A binder for this site on a GrpB-like predicted nucleotidyltransferase (UPF0157 family) from Alphaproteobacteria faced a mixed chemical problem. It had to cover greasy side chains on strands and a helix while accommodating the histidines, lysines and exposed backbone among and around them.

Target sequence: MERVNQLWFKAIHHIGSTSIAGIAAKPIIDILVALEDDECGRACAEAMQELGYEYRADGGIPGRHYYRKGNPRTHHVHMWVESHPDIERHLRFRNYLRSHPDEARAYEVLKRELAKRFVSDTLSYSHAKTEFCERIDILAQSKT

Starting minibinder, 64 residues: MSLTIEEAEKQLDEILEDIREIYEENKDLYEYDDGSPYDEDYDFFQSAFRDLVELMKMFEERNQ

Backbone model:
């Protein structure tokens, strides 16, 4: 019962394109929260709504608690239990691009090209980005 | 294990130093979908981090 005042947050991280210096992006700020207890992810939905966030459940990514703020959207909050592999995948992506400016620029160029190609086709846009992200994740796991 | 509010505020202070540098470097690079330039200040840019600390405070108040 008394654990309720501890949202079980282990860490808070800035992620996504706006966490990488020197590249253009849409101004949607992505925040990652690592949870000790998965129940905290949905338990905070009412309080998050008071702060202007809409709970989107997993938003299509199993294990995620997804919150969005703004219309149009300005901030995203992604929450996973600390053991979830997506936490390290996002941090590896961010850290690799922060330390590899040529890949950060390649990502910027790719996103611009995909935005032109898939103007209202969000699925194709997201799928095409996945190939780049998977390549970066392989490179980042070599402990660069 | 889990962050207290004091620990979260300290972690936030450290994160915000890095976020300010990114904001100042990138703010002129950001564009909305319609091509208009980003026009929000730093307080807006980093506000989700303050929102998370406020969330923790709201839960603490509910349990008193």
């Amino acid at each position: 019962m008394e654990r309720v005042n501890q949202l079980w947050f282990k860490a808070i991280h800035h992620i996504g394109s706006t966490s990488i210096a020197g590249i253009a992006a849409k101004p949607i700020i992505d925040i990652l929260v690592a949870l000790e207890d998965d129940e905290c992810g949905r338990a905070c939905a009412e309080a998050m709504q008071e702060l202007g966030y809409e709970y989107r459940a997993d938003g299509g990514i199993p294990g995620r608690h997804y919150y969005r703020k703004g219309n149009p959207r300005t901030h995203h909050v992604h929450m996973w239990v600390e053991s979830h592999p997506d936490i390290e995948r996002h941090l590896r992506f961010r850290n690799y691009l922060r330390s590899h400016p040529d890949e950060a620029r390649a990502y910027e160029v790719l996103k611009r090209e995909l935005a032109k190609r898939f103007v209202s086709d969000t699925l194709s846009y997201s799928h095409a980005k996945t190939e780049f992200c998977e390549r970066i994740d392989i490179l980042a796991q070599s402990k660069t | 294990m889990s962050l207290t509010i004091e620990e979260a505020e300290k972690q936030l202070d450290e994160i915000l130093e890095d976020i300010r540098e990114i904001y100042e470097e990138n703010k002129d690079l950001y564009e909305y979908d319609d091509g208009s330039p980003y026009d929000e200040d730093y307080d807006f840019f980093q506000s989700a981090f303050r929102d998370l600390v406020e969330l923790m405070k709201m839960f603490e108040e509910r349990n008193q």

All structures and binding effects were computed, not measured. Each mutant was made from, and compared with, the best design so far, called the incumbent.

## Mutant 1: L52->M

In terms of predicted binding, L52->M in the binder's second helix was an improvement over the starting design. Leucine had rested against target F9, I12 and V33. Methionine kept those partners and also reached M48 and V77, suggesting that a longer, flexible chain filled this hydrophobic patch better. The replacement was carried forward.

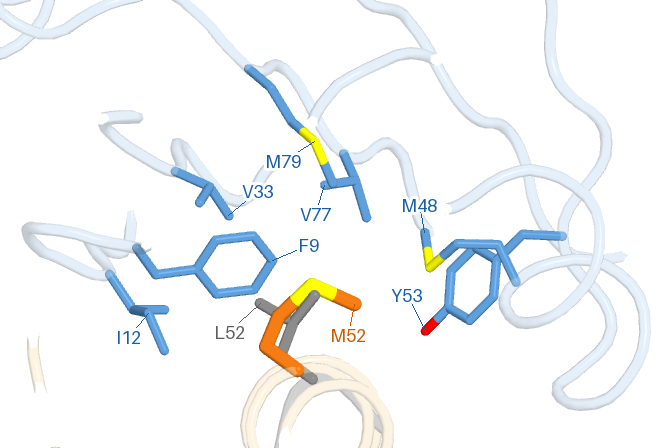
L52->M, with the old side chain gray, the new one orange and target residues, including F9, I12, V33, M48 and V77, blue. These views use one predicted model apiece and draw its polar contacts as dashes; a bond that most other predictions lack is treated as absent in the text.

## Mutant 2: Q11->R

By the model's reckoning, the Q11->R mutant was about as good a binder as the incumbent. Glutamine, in the first helix, had hydrogen-bonded to the backbone of target I12, whereas arginine only grazed target K10. That bond appeared dispensable, but with no gain the incumbent stayed.

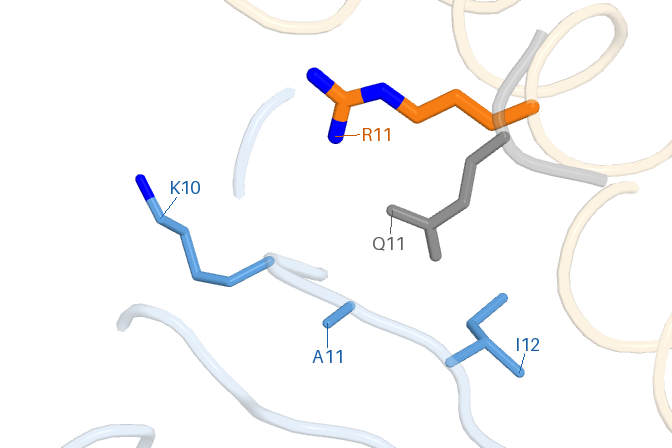
Q11->R beside target K10, A11 and I12.

## Mutant 3: M56->V

The second helix was changed by M56->V, and what followed for predicted binding was severe impairment. Both side chains touched target F9, but the backbones of binder F44 and F45 lost their hydrogen bonds to target H75. Short, branched valine may have altered how the helix sat, although the contacts did not establish a cause.

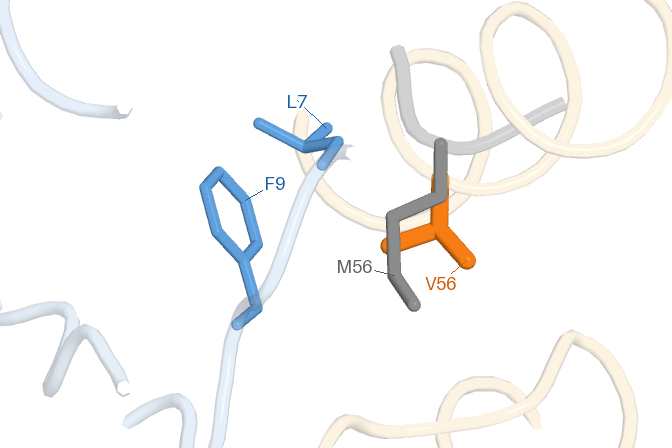
M56->V beside target L7 and F9.

## Mutant 4: E31->L and R62->K

With E31->L and R62->K engineered in, the target was expected to find the binder an essentially unchanged partner. Loop position 31 only skimmed target A25, K26 and P27, whether charged or greasy. In the second helix, R62 had held no steady contact, and lysine merely brushed target E46. Both positions seemed peripheral, and neither replacement was kept.

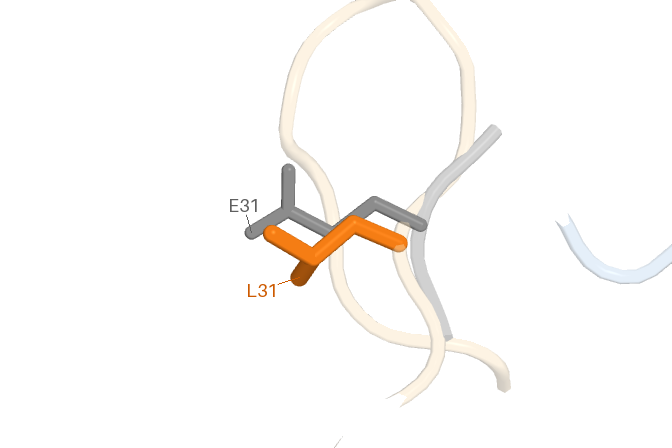
E31->L, with no target residue near enough to be drawn.

## Mutant 5: F45->R

For modelled binding, F45->R in the second helix was a long step backward. The ring had lain against target H14, T18 and I29, with its backbone bonded to target H75. Arginine retained only I29, and binder M52 lost touch with target F9 and V33. A charged, flexible chain was probably a poor substitute for a flat, nonpolar face.

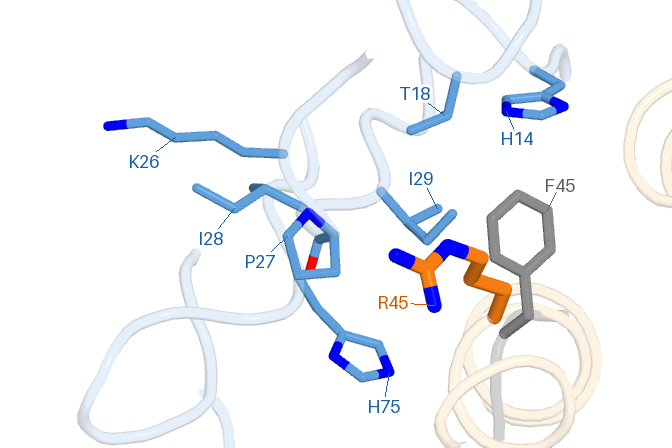
F45->R among target H14, T18, I29 and H75.

## Mutant 6: Y30->R and D51->N

The model judged the mutant carrying Y30->R and D51->N a far weaker binder than the incumbent. Loop residue Y30 had covered target T18, A25 and P27, while D51 in the second helix had made a hydrogen bond to target Y53 and a salt bridge to target K69. Losing either the ring or the negative charge could have hurt, but the mutant could not be placed reliably, so its contacts were unknown.

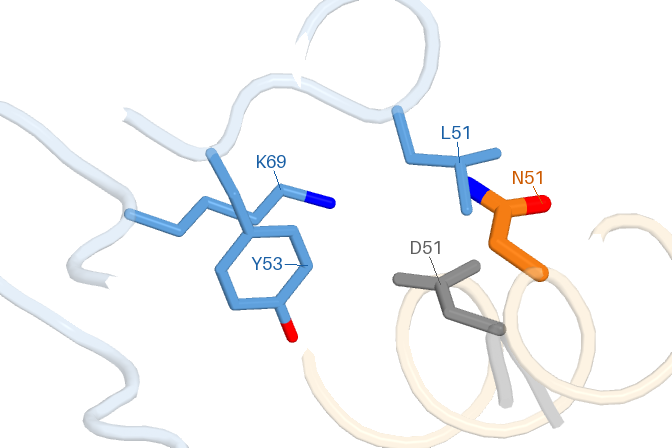
D51->N near target L51, Y53 and K69.

## Mutant 7: E25->K and A48->G

The binder received E25->K in the first helix and A48->G in the second, and the computed result was enhanced binding. Both positions actually loosened their contacts, 25 with target A21 and 48 with target I31 and H75. Nearby, binder F49 traded target I12 for I29, and binder M52 traded target F9 for Y53. Removing a methyl group may have let the helix settle differently, but the charge reversal could also have contributed. Both replacements were carried forward.

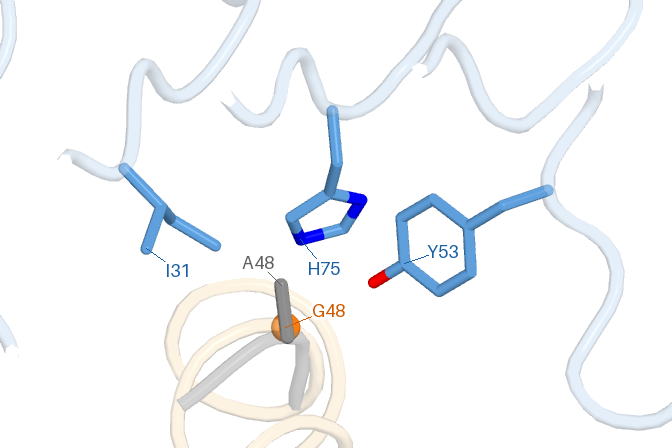
A48->G beside target I31, Y53 and H75.

## Mutant 8: K25->I and F59->M

Given K25->I and F59->M, the binder was predicted to be neither a tighter nor a looser partner. Isoleucine restored packing against target A21. Late in the second helix, F59 had spanned target N5, Q6, L7, A43 and C44, of which methionine kept only C44. The effects may have cancelled or both been small, and the incumbent stayed.

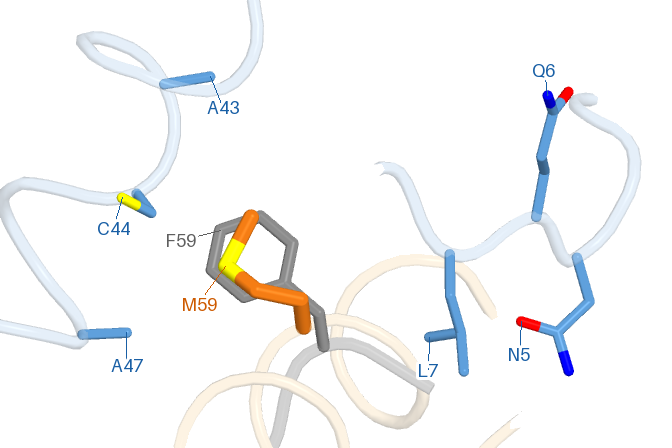
F59->M near target N5, Q6, L7, A43 and C44.

## Mutant 9: M56->V

In predicted binding, M56->V was neither a gain nor a loss for the incumbent that now carried K25 and G48. Methionine's packing on target F9 gave way to glancing contact with L7 and F9. The backbone bonds to target H75 vanished as in mutant 3, so their loss alone could not explain that earlier drop. Valine's cost evidently depended on the surrounding sequence, and it was not kept.

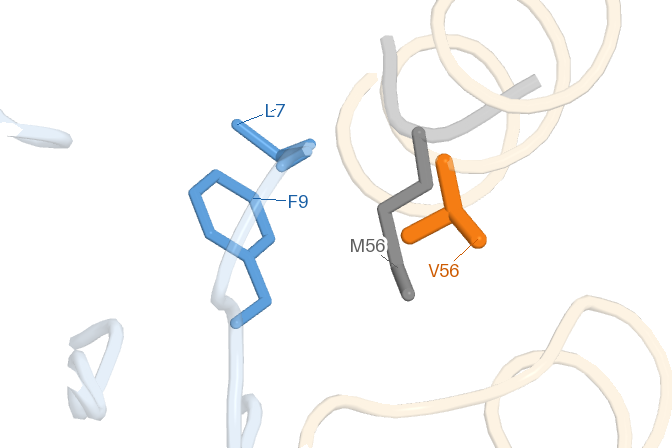
M56->V with target L7 and F9.

## Mutant 10: Q11->R and D34->E

As modelled, the mutant with Q11->R and D34->E bound far more weakly than the incumbent. Arginine kept the bond to the backbone of target I12 and added one to target H13, while loop position 34 had no steady contact before or after. Elsewhere, binder Y30 lost target T18, and binder F45 lost its bond to target H75. Contacts at the replaced positions did not explain the drop.

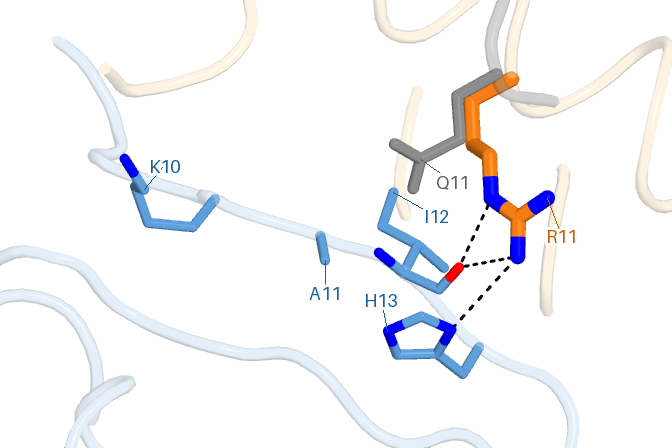
Q11->R beside target K10, A11, I12 and H13.

## Mutant 11: Y32->I and N63->L

The binder was altered by Y32->I and N63->L, and a large predicted impairment followed. Loop residue Y32 had leaned on target P27, which isoleucine scarcely reached. At the end of the second helix, leucine kept asparagine's contact with target N5 and added Q6. Aromatic rings pair well with proline, making the lost tyrosine a plausible cause, but neither replacement was tested alone.

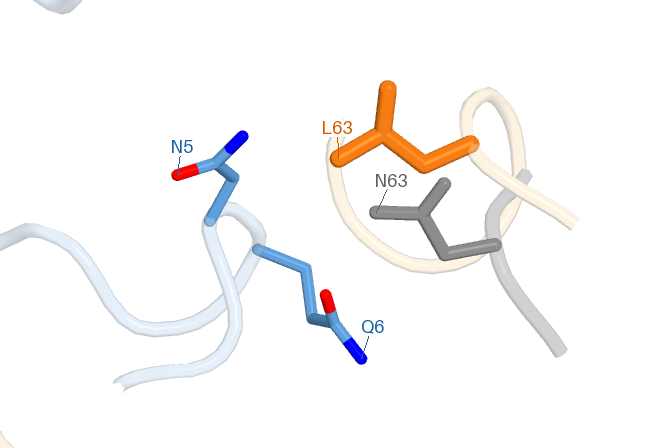
N63->L beside target N5 and Q6.

## Mutant 12: D41->L

Once D41->L was built into the loop, the target was expected to find the binder a much looser partner. Aspartate had made no steady target contact. Leucine reached target P27, but binder Y30 lost both P27 and T18, and binder N26 lost its bond to the backbone of target I20. The new greasy contact apparently displaced better ones.

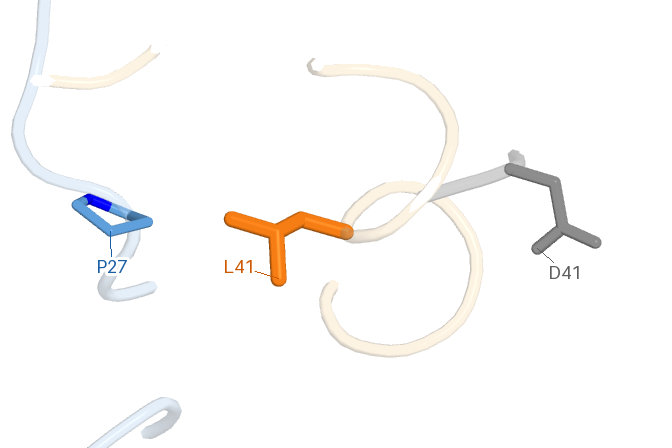
D41->L near target P27, with the old binder laid onto the new pose.

## Mutant 13: Y30->I and Y32->M

For computed binding, Y30->I with Y32->M was a major setback. Methionine preserved the contact of position 32 with target P27. Isoleucine also touched P27 but gave up target T18 and A25. This pointed toward position 30, although the pair could not settle the matter.

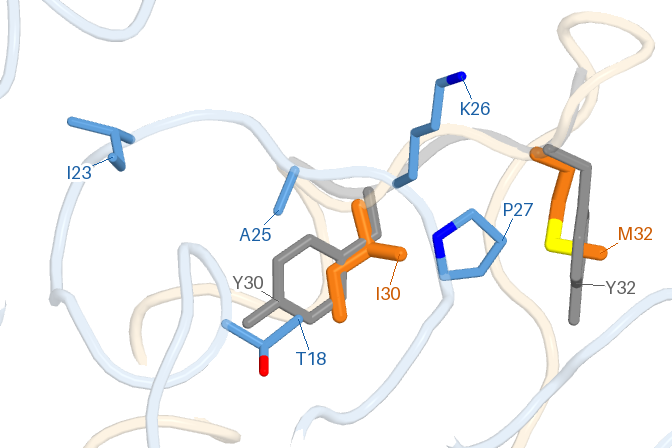
Y30->I and Y32->M near target T18, A25 and P27.

## Mutant 14: Y30->I

By the model's estimate, Y30->I alone made a far weaker binder than the incumbent. Again only target P27 remained of tyrosine's partners, and binder F45 also lost its hold on target H14 and H75. This replacement was thus sufficient for a large loss, probably because isoleucine could not span the surface that the ring had covered.

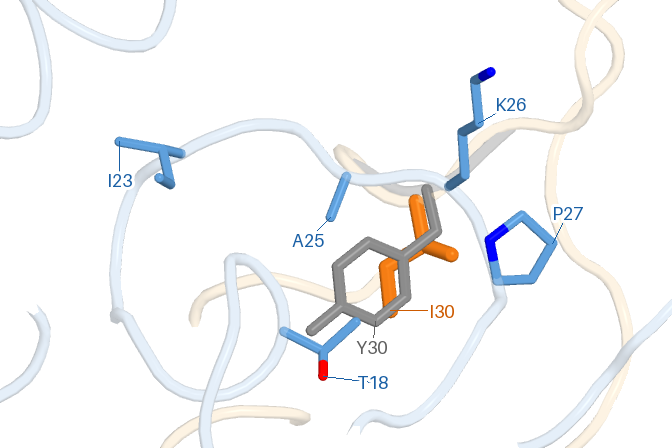
Y30->I near target T18, A25 and P27.

## Mutant 15: Q11->R

The incumbent was changed by Q11->R alone, with no net effect on predicted binding. Glutamine's contacts with target A11 and I12 disappeared, and arginine found no steady partner. The drop in mutant 10 therefore seemed to stem from D34->E or from the combination. Glutamine was retained.

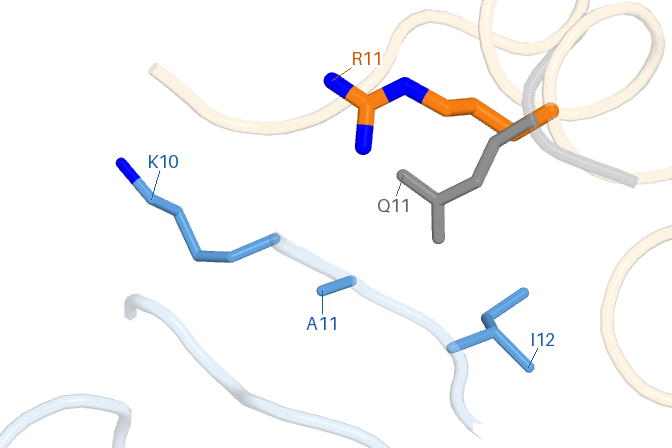
Q11->R with target K10, A11 and I12.

## Mutant 16: D51->Y

With D51->Y engineered in, the binder was predicted to be a much looser partner. Tyrosine lay against target L51 but forfeited the hydrogen bond to target Y53 and the salt bridge to target K69. Consistent with mutant 6, this polar spot appeared to prefer a small, negatively charged side chain.

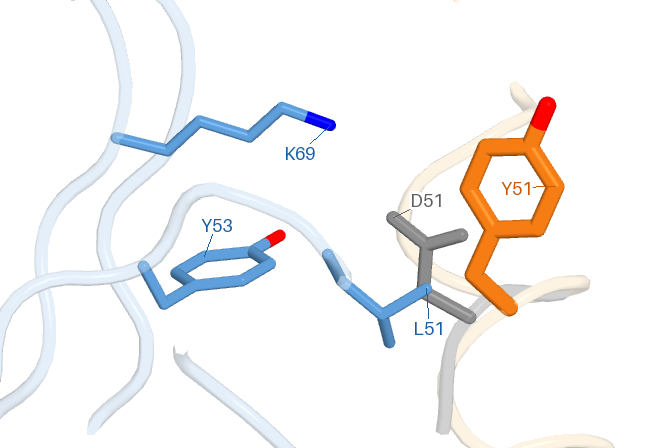
D51->Y near target L51, Y53 and K69.

## The resulting design

The best design was mutant 7, which carried E25->K, A48->G and L52->M and was predicted to bind far better than the start.

Final sequence: MSLTIEEAEKQLDEILEDIREIYEKNKDLYEYDDGSPYDEDYDFFQSGFRDMVELMKMFEERNQ

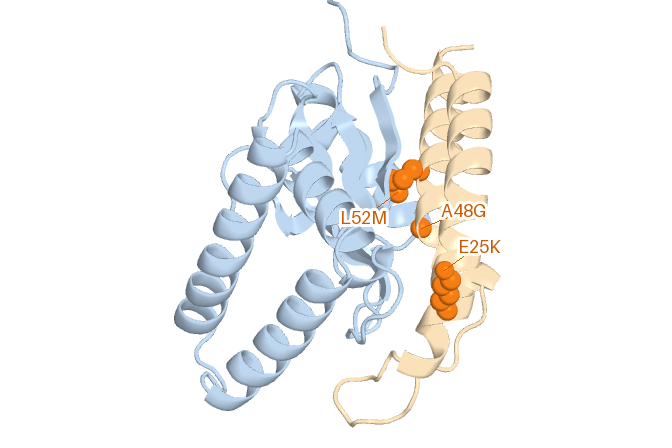
The final complex, with the target pale blue, the binder pale orange and the replacements E25->K, A48->G and L52->M as orange spheres.

The predictions favored a hydrophobic second helix on the binder, with flexible methionine at 52 reaching target M48 and V77, and an aromatic ring at 45 against target H14 and I29. Around that core, they favored tyrosine at 30 across target T18, A25 and P27, and aspartate at 51 facing target Y53 and K69. Lysine at 25 and glycine at 48 were favored as a pair. Binder L3, N26, F44, F49 and L55 also carried contacts but were never varied, while positions 11, 31 and 62 tolerated change without benefit.

The predictions argued against removing the rings at 30 and 45, giving up the charge at 51, or placing a greasy side chain at 41. They also suggested caution with glutamate at 34, isoleucine at 32 paired with leucine at 63, and valine at 56.